# Reading a nanobody's interface with a YwbE family protein

The target is a small bacterial protein of the YwbE family, possibly one domain of a longer chain. The site consists mostly of beta strands with a few loop residues, and it mixes charged and hydrophobic side chains.

Target sequence: MDGRKRSDIKPGARVQVVQKQDQRSGKLTEGVVERILTNSATHPHGIKVRLVGGVVGRVKAIIS

Starting nanobody, 126 residues: EVQLVESGGGLVQPGGSLRLSCAASGFTFSSKTVIHWVRRAPGKGEELVARIMMFDGFTYYADSVKGRFTISADISKNTAYLQMNSLRVEDTAVYYCARANLPIVLDGGRVQFDHWGQGTLVTVSS

Predicted starting complex, target first:
Amino acid sequence: MDGRKRSDIKPGARVQVVQKQDQRSGKLTEGVVERILTNSATHPHGIKVRLVGGVVGRVKAIIS
Amino acid sequence: EVQLVESGGGLVQPGGSLRLSCAASGFTFSSKTVIHWVRRAPGKGEELVARIMMFDGFTYYADSVKGRFTISADISKNTAYLQMNSLRVEDTAVYYCARANLPIVLDGGRVQFDHWGQGTLVTVSS
């Protein structure tokens, strides 16, 4: 799943996110969702989350 | 000093079994810890064989080993294991234990490990 729907993501999910500083390189960061930061039901560039440990990024893949 | 020490490699006939161990020291397995088994065959690149996330015990296996290999961990012994069954000649490789803590950075799709063991040789030959 591509992480553009908020309902597909739950706290505790394993996800890959792109951080703002990594948008050009395409590096991904894998972690466990601590909190969902996007309030809207969808976002074209991915739902924004905070991972356990403080990293913030937009979800590109849900591993679950 | 953080260390990962692999053991359990050896010579085995096709169809046989081996159990690899990865003993960790200098840190304790925590909910952030992800232990990987990576193998390197002669003349070949690295292959991620299996991993286990300590957060919830979630495991991943390469398609080439699914149904034959099992990764596990014993937190009280600070040790991860790779049970290898139904071994084939193509499983011959040096097997490395590697750590990446959550959150894990992937660069070009490749996990960026922060510590590696020295490896243990597994030879499958009749």

Every complex here is a computed model, and every outcome is a prediction rather than a measurement. Numbering runs sequentially along each chain, not by an antibody scheme, and residues belong to the nanobody unless identified as the target's.

Two nanobody loops form the starting interface. In CDR2, Arg51 and Asp56 make salt bridges, while Met53, Phe55 and Phe58 lie against the target. CDR3 adds packing from Pro103 and Asp107 and backbone hydrogen bonds from Ile104 and Leu106. Each design is made from the running best, initially this nanobody, and compared with it.

## Phe58Glu/Asp107Met

How does Phe58Glu/Asp107Met change affinity for the target?

Prediction: It probably lowers it. Phe58 rests against target Arg14 and Ser64, and Asp107 against target Lys27, but the variant has no reliable bound structure. Glutamate could pair with arginine, yet it gives up the ring's broad surface. Either mutation may be responsible, and neither is kept.

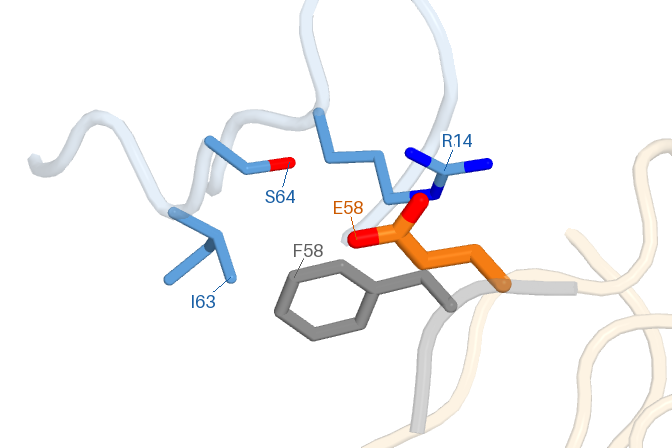
Phe58Glu, with the old side chain gray, the new one orange, and target Arg14, Ile63 and Ser64 blue. Only one of the repeated predictions is pictured each time, with dashes for its possible hydrogen bonds; the text counts only contacts that most of the models share.

## Phe55Leu/Pro103Tyr

Is the Phe55Leu/Pro103Tyr variant a poorer binder than the running best?

Prediction: Yes, a poorer binder. Phe55 covers target Val32, and Pro103 sits against target Thr29 and Val55. The new contacts are uncertain, but leucine offers less surface than phenylalanine, and tyrosine trades proline's compact rigidity for bulk.

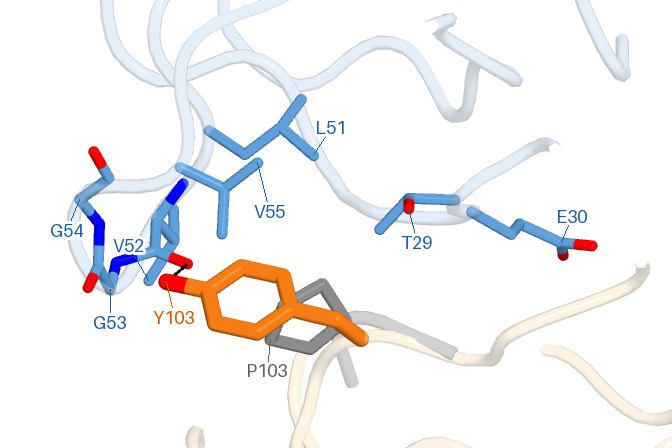
Pro103Tyr near target Thr29, Val52 and Val55.

## Leu106Val

What's the likely effect of Leu106Val?

Prediction: Likely no real change. Both residues hydrogen-bond to target Leu28, backbone to backbone, which may explain why a shorter side chain is tolerated. The running best keeps leucine.

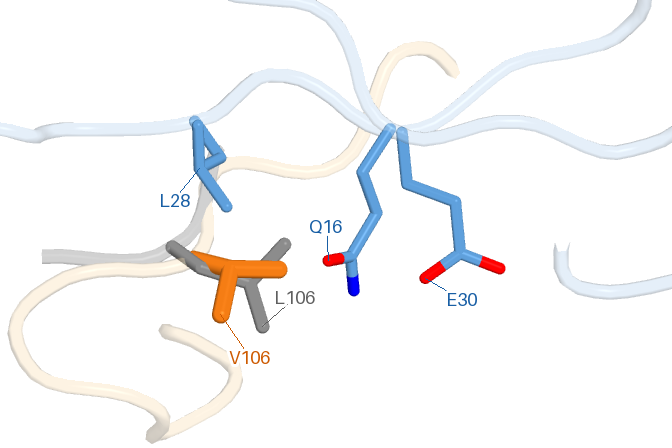
Leu106Val beside target Gln16, Leu28 and Glu30.

## Asp56Gln/Asp107Gln

Is the Asp56Gln/Asp107Gln variant a stronger binder than the running best?

Prediction: No, weaker. Asp56 forms a salt bridge with target Arg14, and Asp107 touches target Lys27. The variant cannot be placed with confidence. Losing the bridge's negative charge is a plausible cause, though the two mutations are not separated.

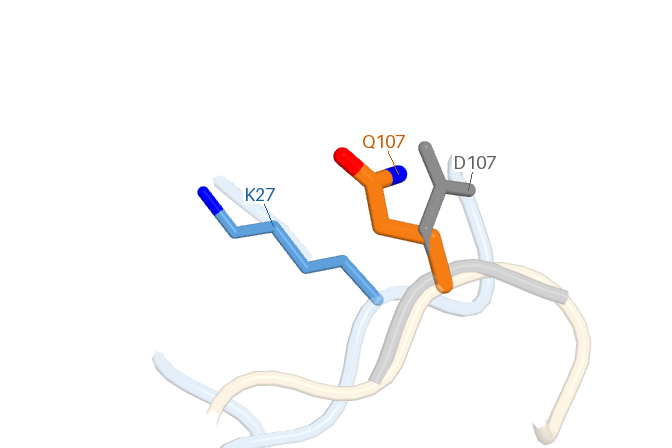
Asp107Gln beside target Lys27.

## Leu102Asn

Would Leu102Asn help or hurt the interaction with the target?

Prediction: Hurt. Leu102 in CDR3 only grazes target Glu30, Gly31 and Val32, and the variant has no dependable placement, so contacts explain little. Perhaps leucine supports the loop's shape in a way that polar asparagine cannot.

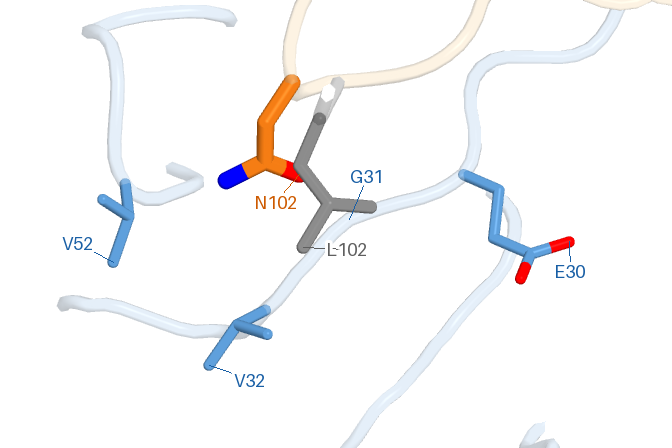
Leu102Asn near target Glu30, Gly31, Val32 and Val52.

## Ile104Arg/Asp107Tyr

How does Ile104Arg/Asp107Tyr change affinity?

Prediction: It probably lowers it. Ile104 pairs its backbone with that of target Glu30, while Asp107 meets target Lys27. Arginine might seem a natural partner for the glutamate, but no convincing complex emerges. Beta-branched isoleucine may better support an extended backbone, although the tyrosine could also be at fault.

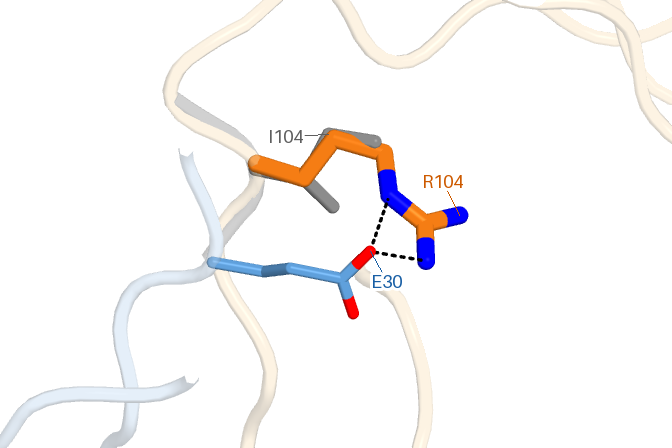
Ile104Arg beside target Glu30.

## Phe58Tyr

Does the Phe58Tyr variant bind more poorly than the running best?

Prediction: No, about equally well. Tyrosine still lies against target Arg14, though the contact with target Ser64 drops away. The shared ring appears to do the work, with no net benefit from the hydroxyl. Phenylalanine stays.

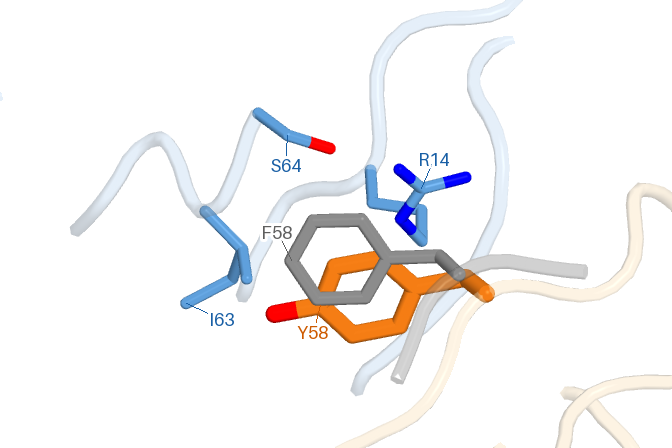
Phe58Tyr with target Arg14, Ile63 and Ser64.

## Met53Asn/Phe58Tyr

What's the likely effect of Met53Asn/Phe58Tyr?

Prediction: Likely a loss in binding. Both original side chains press against target Arg14, and the variant's contacts are unresolved. Since Phe58Tyr alone changes little, suspicion falls on Met53Asn. Short, polar asparagine probably cannot match methionine's flexible, nonpolar reach.

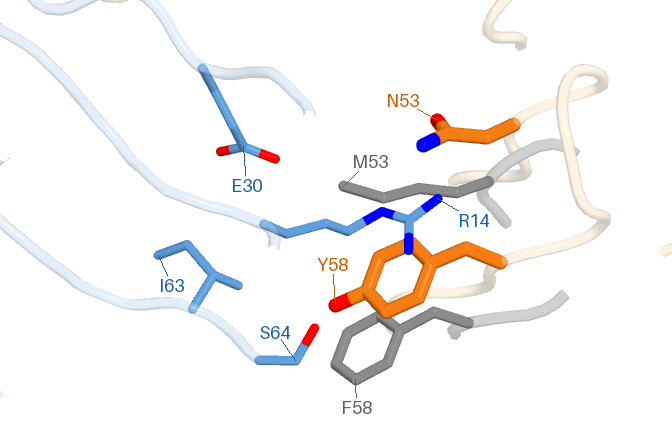
Met53Asn/Phe58Tyr with target Arg14, Glu30, Ile63 and Ser64.

## Asp56Pro

Is the Asp56Pro variant a stronger binder than the running best?

Prediction: No, weaker. Proline has no charge to sustain the salt bridge with target Arg14, and no trustworthy bound arrangement appears. Its ring also restricts the backbone, so a distorted CDR2 may add to the cost.

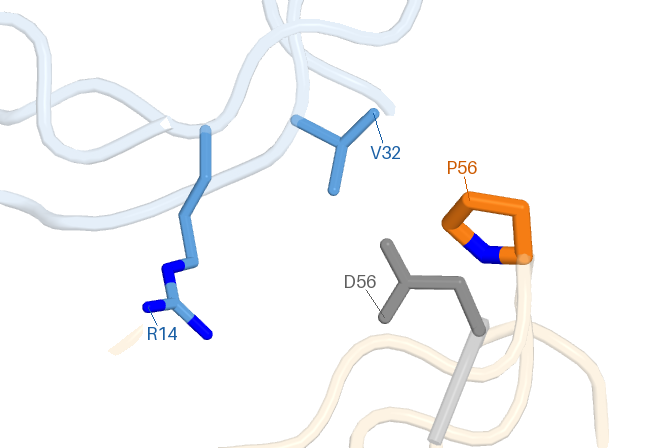
Asp56Pro near target Arg14 and Val32.

## Pro103Arg/Ile104Arg

Would Pro103Arg/Ile104Arg help or hurt the interaction?

Prediction: Hurt. The original pair supplies packing against target Thr29 and Val55 and a backbone bond to target Glu30. Where the variant would sit is unclear. Two long, charged side chains may be hard to accommodate where the backbones approach so closely.

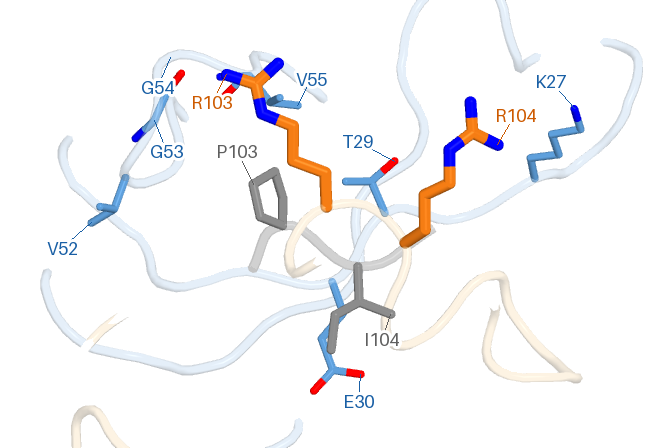
Pro103Arg/Ile104Arg, overlaid on the earlier design's pose, near target Thr29, Glu30 and Val55.

## Met53Glu

How does Met53Glu change affinity for the target?

Prediction: It probably lowers it. Met53 leans on target Arg14, so an acid looks attractive, yet the variant settles into no clear complex. Nonpolar packing may matter more here than charge pairing, and nearby target Glu30 could repel the glutamate. The starting nanobody remains the running best.

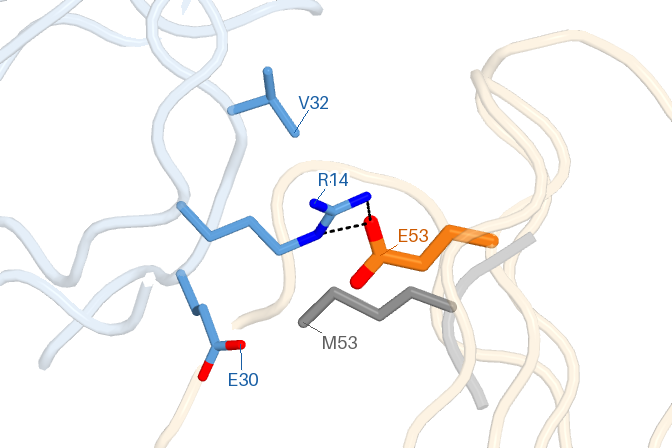
Met53Glu among target Arg14, Glu30 and Val32.

## Phe58Trp/Val105Thr

Is the Phe58Trp/Val105Thr variant a poorer binder than the running best?

Prediction: No, a far better binder. Trp58 retains the contacts with target Arg14 and Ser64 and also reaches target Ile63. Val105 only brushes target Leu28 and Thr29, and Thr105 brushes just the leucine. The larger ring's added hydrophobic contact is the more evident explanation, although the mutations are not tested apart. Both enter the new running best.

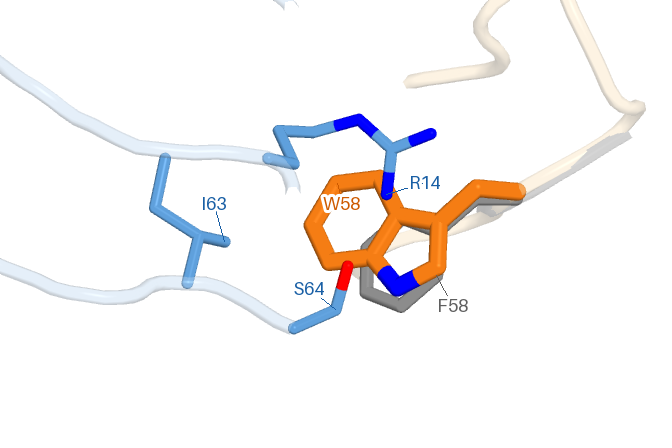
Phe58Trp with target Arg14, Ile63 and Ser64.

## Phe55Ile/Ile104Lys

What's the likely effect of Phe55Ile/Ile104Lys?

Prediction: Likely a large loss in binding. The design removes the ring over target Val32 and puts a flexible, charged residue at the backbone bond to target Glu30. With no credible bound structure, the loss cannot be assigned to one or the other.

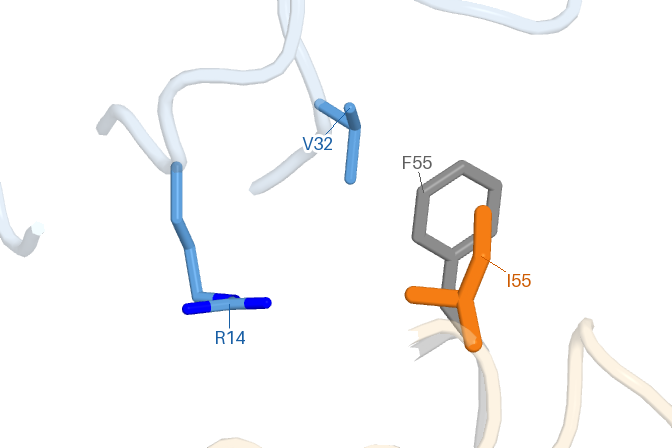
Phe55Ile, overlaid on the earlier design's pose, near target Arg14 and Val32.

## Arg51Lys/Asp107Glu

Is the Arg51Lys/Asp107Glu variant a stronger binder than the running best?

Prediction: Yes, stronger. Lys51 preserves the salt bridge with target Glu30, and Glu107 still touches target Lys27. New contacts appear elsewhere: Phe55 reaches target Val52, and Thr105 meets target Lys27. Keeping the charges while altering side-chain length may let both loops settle more snugly. The two mutations are carried forward together.

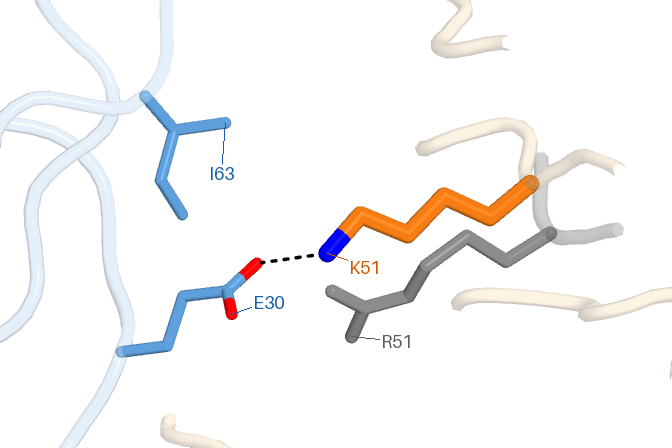
Arg51Lys near target Glu30 and Ile63.

## Trp58Tyr/Leu102Ile

Would Trp58Tyr/Leu102Ile help or hurt the interaction?

Prediction: Hurt, and badly. Trp58 spans target Arg14, Ile63 and Ser64, whereas Leu102 only skims target Glu30 through Val32. The variant's placement is uncertain. A smaller ring probably covers less of the site, but isoleucine's branching could also disturb CDR3.

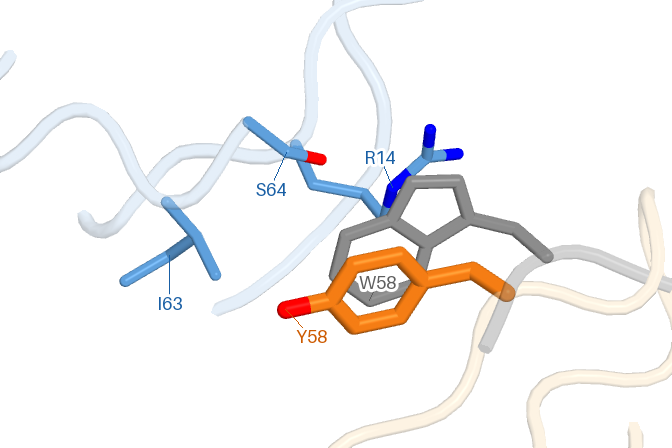
Trp58Tyr with target Arg14, Ile63 and Ser64.

## Met53Asp

How does Met53Asp change affinity?

Prediction: It probably lowers it sharply. A short acid replaces the methionine lying against target Arg14, and no reliable complex results. Together with asparagine and glutamate, this suggests that position 53 needs nonpolar surface, even beside a positive charge.

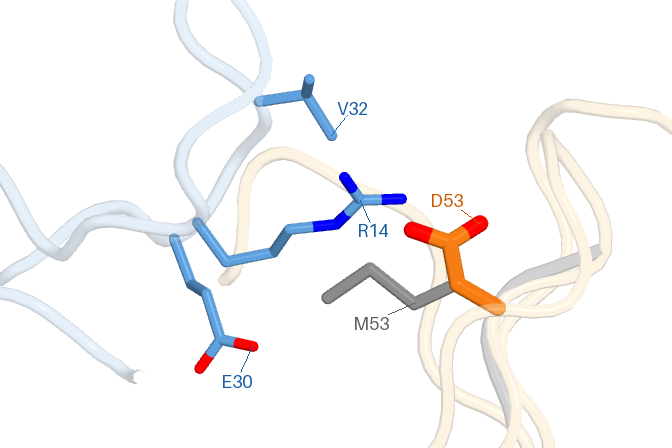
Met53Asp, overlaid on the earlier design's pose, among target Arg14, Glu30 and Val32.

## Glu107Ile

Is the Glu107Ile variant a poorer binder than the running best?

Prediction: No, a better binder. Glu107 touches target Lys27, whereas Ile107 makes no persistent target contact, so the contacts do not explain the gain. An effect on loop shape is possible. Isoleucine joins the running best, a reason for caution in blaming earlier paired losses on removal of this position's acid.

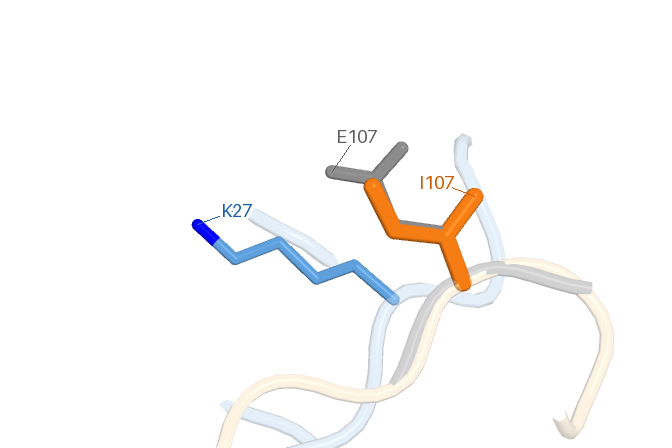
Glu107Ile near target Lys27.

## Phe55Val/Pro103Leu

What's the likely effect of Phe55Val/Pro103Leu?

Prediction: Likely a large loss in binding. Phe55 now covers target Val32 and Val52, and Pro103 fits against target Thr29 and Val55. Both replacements are hydrophobic, yet the variant finds no well-defined position. Shape appears to matter at one or both sites.

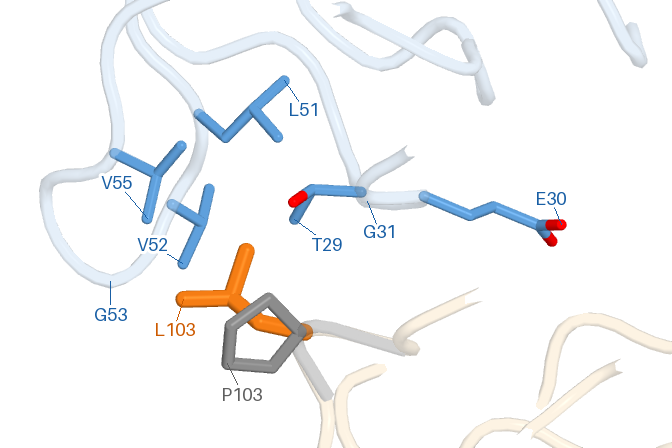
Pro103Leu near target Thr29, Val52 and Val55.

## Trp58Phe/Leu106Ile

Is the Trp58Phe/Leu106Ile variant a stronger binder than the running best?

Prediction: No, far weaker. Ile106, like leucine, lies against target Gln16 and Leu28 and keeps the backbone bond to the latter. Phe58 holds target Arg14 and Ser64 but loses target Ile63. That points toward the smaller ring as the cause, though a subtler cost from isoleucine is not excluded. Neither mutation is kept.

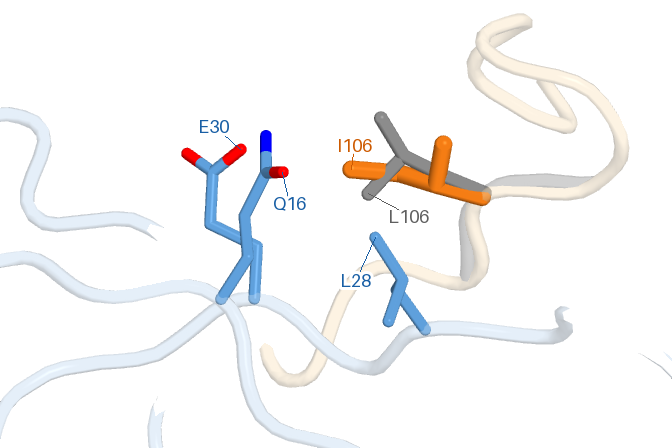
Leu106Ile beside target Gln16, Leu28 and Glu30.

## Arg51Lys/Phe58Trp/Val105Thr/Asp107Ile

The best design overall carries these four mutations. It is predicted to bind far better than the starting nanobody, and its interface is modelled with confidence.

Its sequence: EVQLVESGGGLVQPGGSLRLSCAASGFTFSSKTVIHWVRRAPGKGEELVAKIMMFDGWTYYADSVKGRFTISADISKNTAYLQMNSLRVEDTAVYYCARANLPITLIGGRVQFDHWGQGTLVTVSS

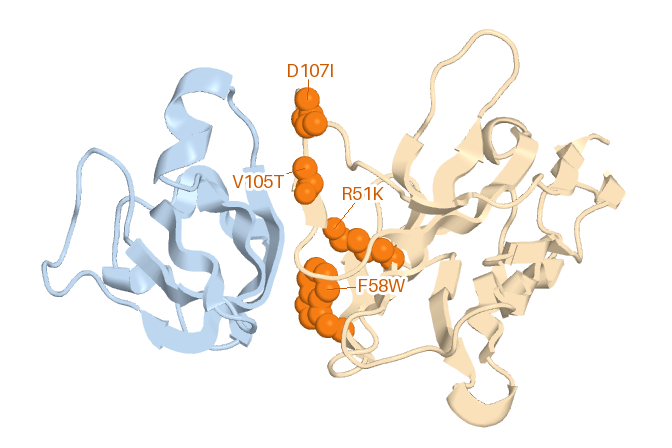
The whole complex, with the target pale blue, the nanobody pale orange, and side chains that differ from the start as orange spheres.

## What does this target want from a binder?

The predictions favor surrounding target Arg14 with three kinds of side chain: nonpolar Met53, acidic Asp56 and a large aromatic at 58. Tryptophan is the only ring tried there that also reaches target Ile63, which Tyr60 contacts as well. Nearby, they favor a positive residue at 51 facing target Glu30, and Phe55 over target Val32 and Val52.

In CDR3, they favor backbone hydrogen bonds from positions 104 and 106 to target Glu30 and Leu28, with compact Pro103 against target Thr29 and Val55, and Thr105 against target Lys27. Position 106 tolerates valine, and position 107 does better with isoleucine than with glutamate.

They disfavor polar or acidic residues at 53, proline at 56 and asparagine at 102. Aliphatic replacements at 55, bulk at 103 and positive charge at 104 also fare poorly, though that evidence comes only from paired mutations. Above all, the predictions favor keeping close packing and backbone pairing over adding a charge simply because its opposite lies nearby.